# Side-chain changes in a nanobody against a Burkholderiaceae Fe-S protein

Target, an Fe-S protein from Burkholderiaceae: MTTTQDLQQDKETPLDLAFTIERAKTQEPIGSPCTNVCKLDPDSGLCRGCYRSREEIKTFRSLDDAAKRALFDELLARRAANAASAKPRL

Starting nanobody, numbered sequentially along its chain: QVQLVESGGGLVQAGGSLRLSCAASGISLDDAMMAWYRQDPGKQRALVARIHLDDGTVYDDSVKGRFTISRDNAKNTVHLQMNSLKPEDTAVYYCNADDFYESEDYWGQGTQVTVSS

Structure prediction before any mutation:
């Protein structure tokens, strides 16, 4: 066994959605809200990290800035609704 | 089964250019976050460039303005255009695919890039 352990590998740590949205708003054109977690949650049909559906992801670049900002507000609302339904840790 | 095959590496003089290619089979790159990583001896792999499902890109600061990641979904390939190469860019470069629907990601075997002064 090697003594070097790849603790978190070479991949970046997932980012917080509020952070990526604020970063995206500082870019011109408005940038991606991706959190580096691009995985489908099959129960919701949404990305586990950014709360976009596949269709929303694939059409994102074709949105104008107003539509992108509206989507960002919706993504944060989806996350808040999910957190409000979260169970206590047991 | 998923395969990623890198090509386009080699020996080049400083100031030169290389274009790396990553051909994928068994996976659609339209549904994957794709990246290029580099690995130096004795170190962990480090992100060089990433392209998201929405085609947003991220670059390591040391390569901004010199390297460009791109995706060709029709050919199911991803590329890294490496311009203005420096000896410090010498490394093994790996293609990485992180599929939207799968729990695991995939790696190529790597391609050596060597930049001589």
């Amino acid at each position: 066994m090697t003594t070097t352990q790849d603790l978190q590998q070479d991949k970046e740590t997932p980012l917080d959605l509020a952070f990526t949205i604020e970063r995206a708003k500082t870019q011109e054109p408005i940038g991606s809200p991706c959190t580096n977690v691009c995985k489908l949650d099959p129960d919701s049909g949404l990305c586990r990290g950014c709360y976009r559906s596949r269709e929303e992801i694939k059409t994102f670049r074709s949105l104008d800035d107003a539509a992108k900002r509206a989507l960002f507000d919706e993504l944060l609302a989806r996350r808040a609704a999910n957190a409000a339904s979260a169970k206590p840790r047991l | 089964q998923v395969q990623l095959v890198e090509s386009g590496g080699g020996l080049v003089q400083a100031g030169g250019s290389l274009r790396l290619s990553c051909a994928a089979s068994g996976i659609s790159l339209d549904d994957a976050m794709m990246a290029w990583y580099r690995q130096d001896p004795g170190k962990q792999r480090a992100l060089v460039a990433r392209i998201h499902l929405d085609d947003g890109t991220v670059y390591d600061d040391s390569v901004k303005g010199r390297f460009t990641i791109s995706r060709d979904n029709a050919k199911n390939t991803v590329h890294l255009q490496m311009n203005s190469l420096k000896p410090e860019d010498t490394a093994v470069y790996y293609c990485n695919a992180d599929d939207f629907y799968e729990s695991e990601d995939y790696w190529g075997q790597g391609t050596q890039v060597t930049v001589s002064s």

All structures and binding outcomes here were computed, and none was measured experimentally.

## Step 1. Tyr101 to Leu

With Tyr101 changed to Leu in CDR3, binding was predicted to be poorer. Leucine still rested against target Leu40, but other contacts disappeared: binder Asp30's salt bridge to target Arg54, binder Leu53's backbone hydrogen bond to target Lys58, and binder Arg45's contact with target Asp10. The ring may have helped position the nanobody. The starting sequence remained the working design.

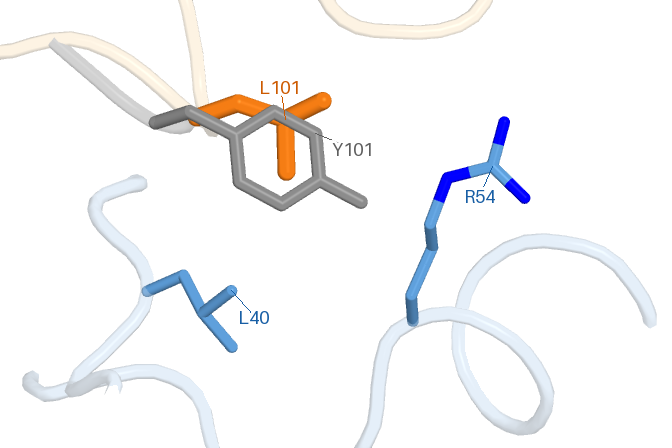
Tyr101 to Leu, with the old side chain gray, the new one orange, and target Leu40 and Arg54 blue. These views use one predicted model apiece and draw its polar contacts as dashes; the discussion ignores those that don't recur across predictions.

## Step 2. Phe100 to Asn

For the binder carrying Phe100 to Asn in CDR3, predicted association was strongly disfavored relative to the working design. Phenylalanine had nestled among target Cys38, Lys39, Leu40, Cys47, Arg54 and Ile57, its backbone hydrogen-bonded to that of Leu40. The variant could not be placed reliably, probably because a small polar amide covered this largely nonpolar patch poorly.

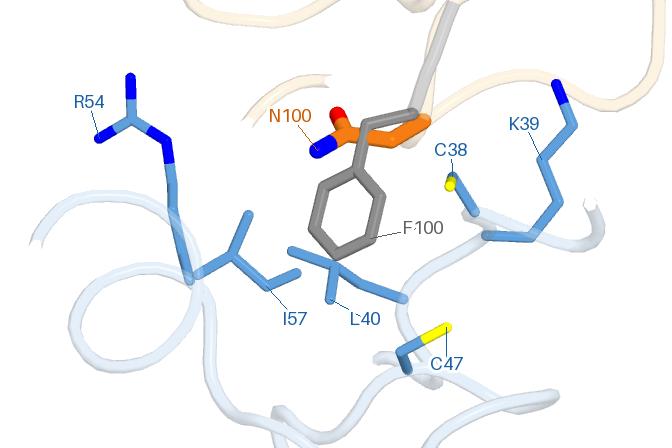
Phe100 to Asn among target Cys38, Leu40, Cys47 and Ile57.

## Step 3. Asp31 to Pro, Asp55 to Val and Glu104 to Gly

Changing Asp31 to Pro (CDR1), Asp55 to Val (CDR2) and Glu104 to Gly (CDR3) left a far weaker predicted binder. Asp31 had formed a salt bridge with target Arg54, Asp55 had leaned on target Arg61, and Glu104 had grazed target Lys39. No dependable complex emerged. Removing acids from a basic surface was a plausible cause, though no single change could be blamed.

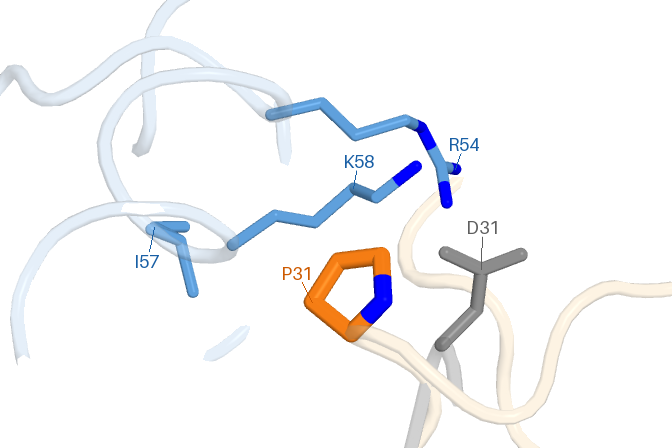
Asp31 to Pro beside target Arg54, Ile57 and Lys58.

## Step 4. Met33 to His, Asp55 to Tyr and Asp98 to Arg

When Met33 to His (CDR1), Asp55 to Tyr (CDR2) and Asp98 to Arg (CDR3) were combined, expected binding was much poorer. Met33 had touched target Asn36 and Cys38, Asp55 had touched target Arg61, and Asp98 had formed salt bridges with target Lys11 and Lys39. The variant's placement was uncertain. Arginine may have repelled those lysines, but its effect was not isolated.

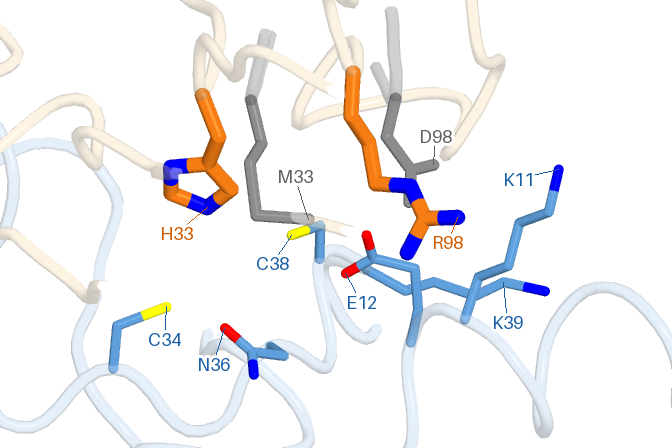
Asp98 to Arg and Met33 to His near target Lys11, Asn36, Cys38 and Lys39.

## Step 5. Asp31 to Arg

With Asp31 to Arg in CDR1, modelled association was heavily disfavored. The change replaced a salt-bridge partner of target Arg54 with another positive charge, and no credible binding geometry remained. Attraction had probably given way to repulsion.

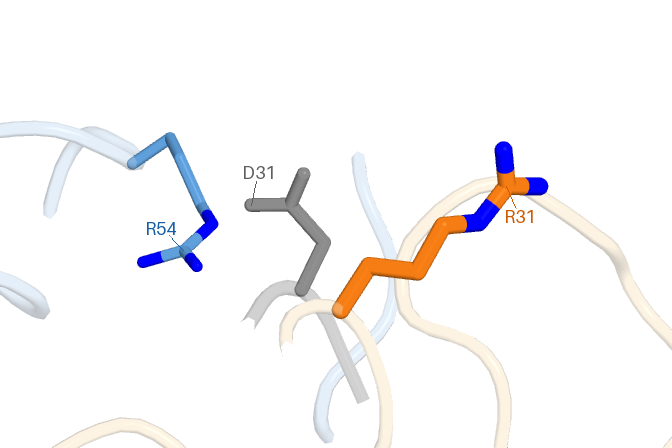
Asp31 to Arg beside target Arg54.

## Step 6. Asp54 to Leu

Changing Asp54 to Leu in CDR2 made the nanobody a much weaker binder in the prediction. Aspartate had hydrogen-bonded to target Ser32, paired with the charge of target Arg52, and lain against target Ile57 and Phe60. Leucine offered nonpolar surface but no polar partner, which may explain why no convincing complex appeared.

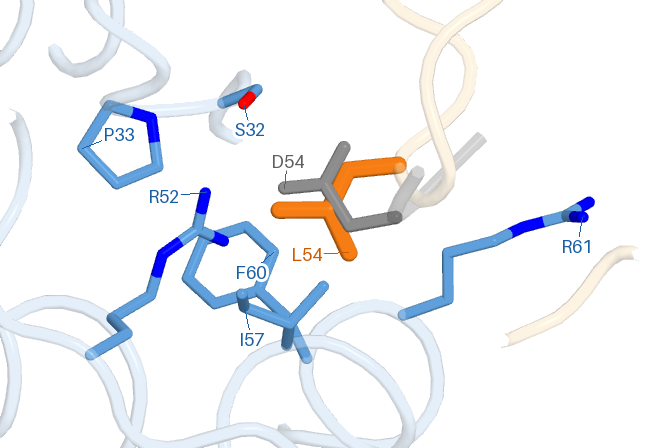
Asp54 to Leu near target Ser32, Arg52, Ile57 and Phe60.

## Step 7. Phe100 to Leu

Once Phe100 was changed to Leu, computed binding was poorer. This CDR3 residue kept its backbone hydrogen bond and still met target Cys38, Leu40 and Arg54, but no longer reached Lys39, Cys47 or Ile57. Binder Asp30 also lost its salt bridge to target Arg54 and backbone hydrogen bond to target Lys58. Leucine apparently had suitable chemistry but too little surface.

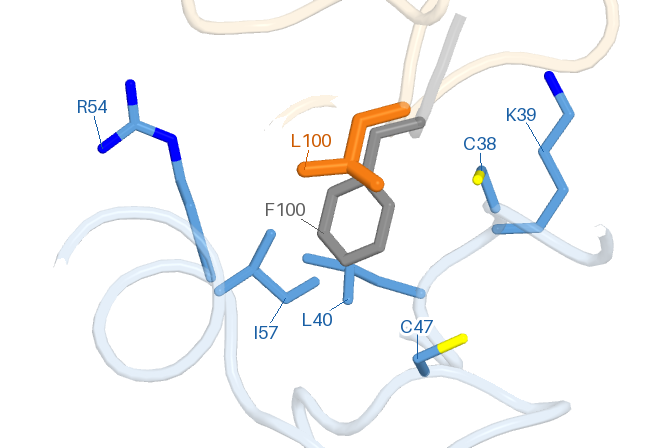
Phe100 to Leu among target Cys38, Lys39, Leu40, Cys47, Arg54 and Ile57.

## Step 8. Asp54 to Thr

For the CDR2 variant Asp54 to Thr, predicted association fell far below that of the working design, with no trustworthy placement. Threonine could in principle hydrogen-bond to target Ser32, but could not replace the salt bridge to target Arg52. Together with the leucine result, this suggested that the negative charge mattered.

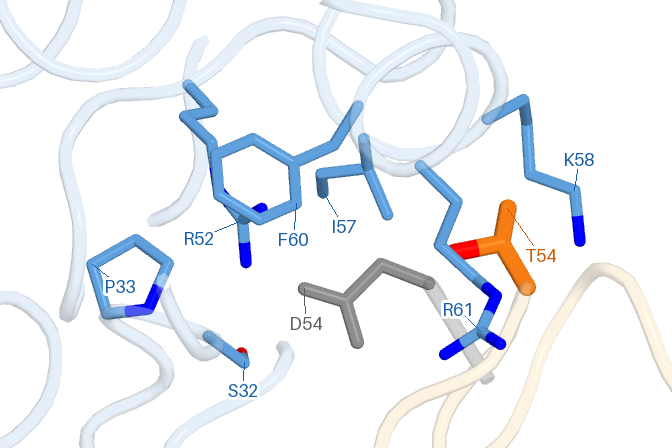
Asp54 to Thr, laid onto the earlier design's pose, near target Ser32, Arg52, Ile57 and Phe60.

## Step 9. Gly56 to Asp

Changing Gly56 to Asp in CDR2 gave a stronger predicted binder. Glycine had made no consistent contact, whereas aspartate settled against target Ser32. Packing was lost between binder Met33 and target Asn36, binder Asp54 and target Phe60, and binder Asp55 and target Arg61. The new contact, perhaps helped by extra negative charge near a basic surface, seemed to outweigh these losses. The variant became the working design.

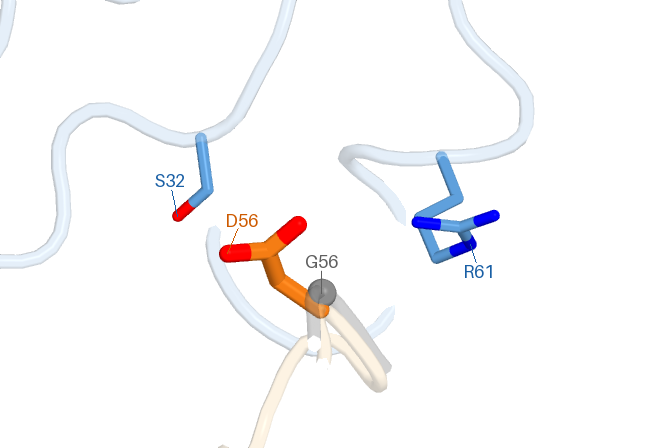
Gly56 to Asp beside target Ser32 and Arg61.

## Step 10. Phe100 to Asp

With Phe100 changed to Asp in CDR3, binding was expected to be far poorer. The ring that had covered target Leu40, Cys47 and Ile57 was gone, and the complex became ill-defined. Burying a carboxylate there was probably costly, even with target Arg54 nearby.

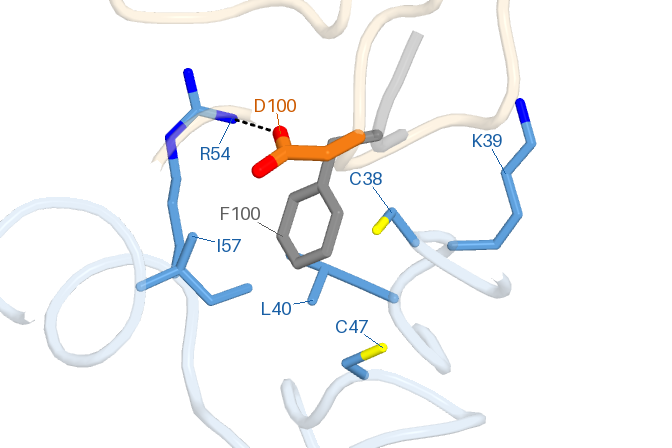
Phe100 to Asp among target Leu40, Cys47, Arg54 and Ile57.

## Step 11. Ser103 to Arg

For the binder carrying Ser103 to Arg in CDR3, computed association was about on par with the working design. Serine had only brushed target Lys39, so there was probably little to lose. Arginine approached the like charge of target Arg48 without an evident net penalty. Serine was retained.

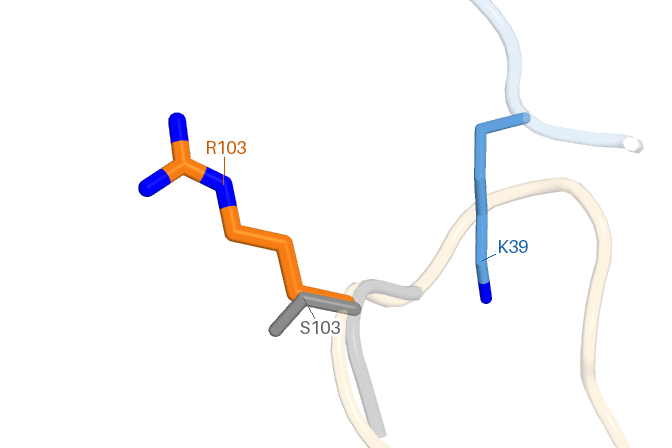
Ser103 to Arg beside target Lys39.

## Step 12. Met33 to Lys, Asp99 to Ser and Phe100 to Trp

Changing Met33 to Lys in CDR1, with Asp99 to Ser and Phe100 to Trp in CDR3, produced a stronger modelled binder. Where methionine had touched target Cys38, lysine hydrogen-bonded to the backbone and side chain of target Asn36. Ser99 preserved the backbone hydrogen bond to target Lys39, and Trp100 kept phenylalanine's contacts except target Cys38.

The nanobody shifted, losing salt bridges from its Arg50 to target Glu12 and its Asp105 to target Lys11, plus contact between its Leu53 and target Ile57. The new hydrogen bonds or larger ring may have compensated, but their contributions were inseparable. All three changes entered the working design.

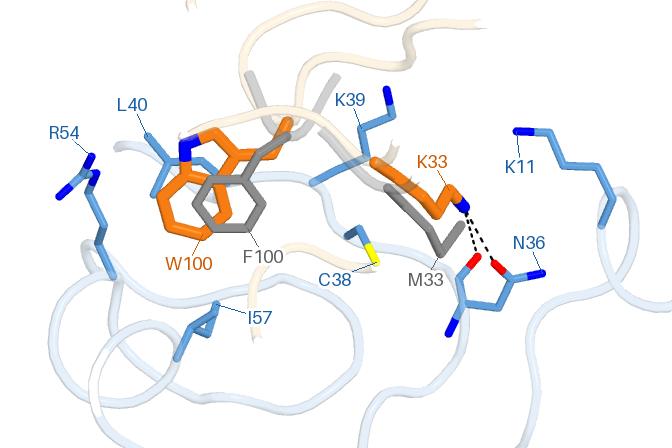
Phe100 to Trp and Met33 to Lys near target Asn36, Cys38, Leu40 and Ile57.

## Step 13. Ser103 to Tyr

When Ser103 was changed to Tyr in CDR3, predicted binding was comparable. Tyrosine lay against target Lys39, which serine had merely skimmed, and hydrogen-bonded to target Arg48. The added contacts brought no clear benefit, and the change was not kept.

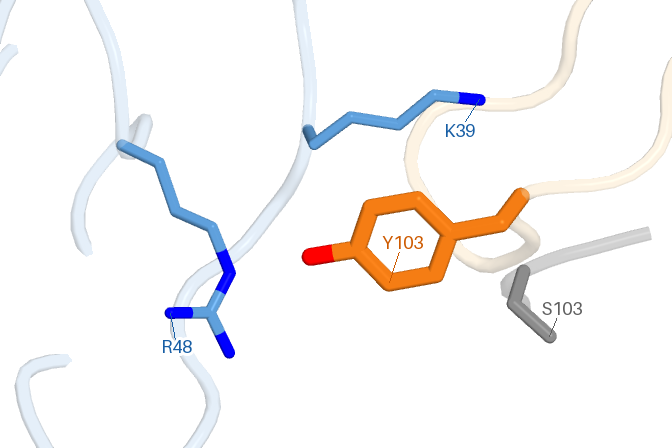
Ser103 to Tyr beside target Lys39 and Arg48.

## Step 14. Asp31 to Tyr

With Asp31 to Tyr in CDR1, modelled association was disfavored relative to the working design. The salt bridge to target Arg54 became simple packing, and binder Leu53 lost its backbone hydrogen bond to target Lys58. Like the earlier replacements here, this pointed to a preference for an acid, and Asp31 stayed.

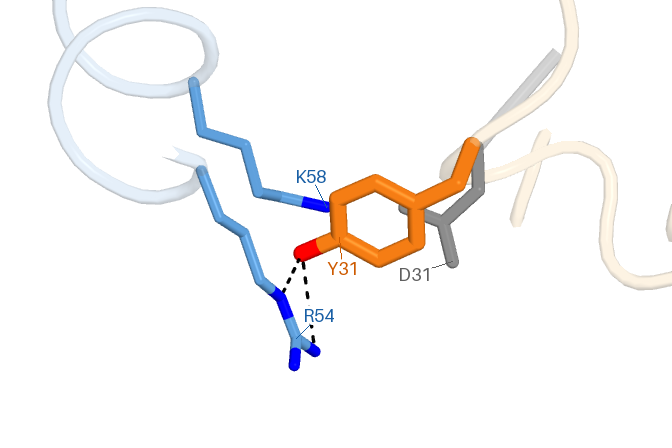
Asp31 to Tyr beside target Arg54 and Lys58.

## Step 15. Met34 to Asp

Changing Met34 to Asp in CDR1 left a stronger predicted binder. Neither residue consistently touched the target, and the only new encounter put binder framework Arg71 near the like charge of target Lys58, so the contacts did not explain the gain. The change was carried forward, although this position usually faces a nanobody's core, where a charge could compromise folding.

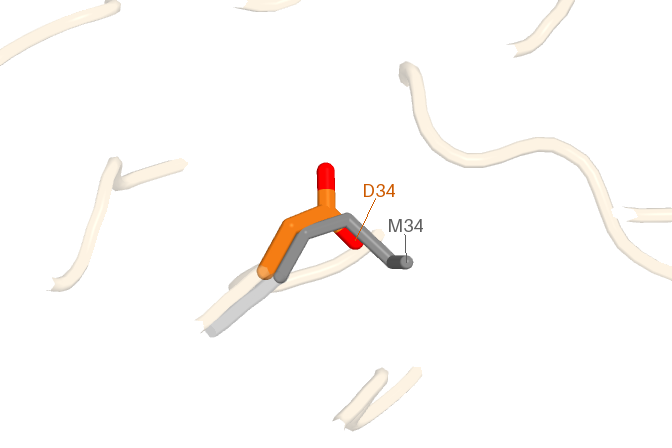
Met34 to Asp, with no target residue close enough to be drawn.

## Step 16. Asp98 to Tyr

With Asp98 changed to Tyr in CDR3, expected binding was poorer. The salt bridge to target Lys39 gave way to glancing contact with target Val37 and Cys38, and binder Ser99 and Glu102 lost their backbone hydrogen bonds to that lysine. New packing of binder Leu47 against target Lys11 and binder Ser103 against target Lys39 apparently did not compensate. Aspartate, which may have held Lys39 in place for the loop, was retained.

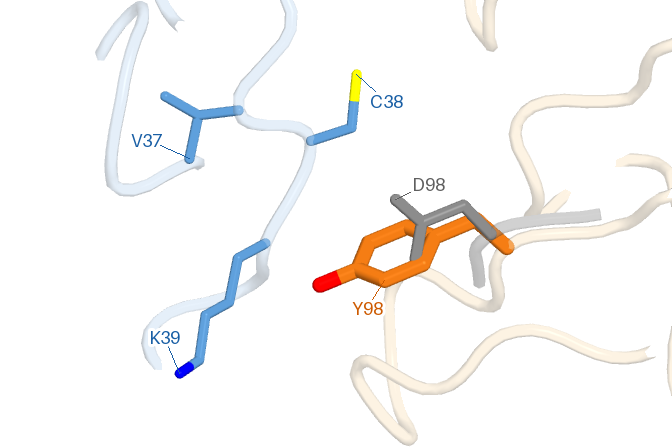
Asp98 to Tyr beside target Val37, Cys38 and Lys39.

## The final design and what the target favored

The best design came from step 15 and carried Met33 to Lys, Met34 to Asp, Gly56 to Asp, Asp99 to Ser and Phe100 to Trp. Its predicted binding was far better than that of the starting nanobody, and its interface was modelled with confidence.

Final sequence: QVQLVESGGGLVQAGGSLRLSCAASGISLDDAKDAWYRQDPGKQRALVARIHLDDDTVYDDSVKGRFTISRDNAKNTVHLQMNSLKPEDTAVYYCNADSWYESEDYWGQGTQVTVSS

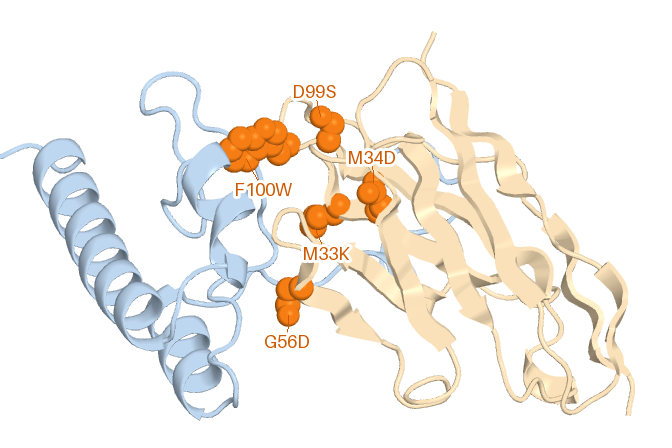
The whole final complex, with the target pale blue, the binder pale orange and side chains that differ from the start as orange spheres.

The predictions favored a large aromatic residue at binder position 100, covering target Leu40, Cys47 and Ile57, with tyrosine preferred to leucine at 101. They also favored acids facing the target's basic residues: binder Asp31 against Arg54, binder Asp54 against Arg52 and binder Asp98 against Lys39. Binder Asp30 paired with target Arg54 and Lys58 but was never varied.

Aspartate was also favored at binder position 56, beside target Ser32, and for unclear reasons at 34. Binder Lys33, a hydrogen-bond donor to target Asn36, was supported only together with Ser99 and Trp100, while position 103 tolerated arginine or tyrosine without gain. The changes to avoid, by these predictions, were a smaller side chain at binder position 100, especially a polar or charged one, and loss or reversal of the negative charge at 31, 54 or 98.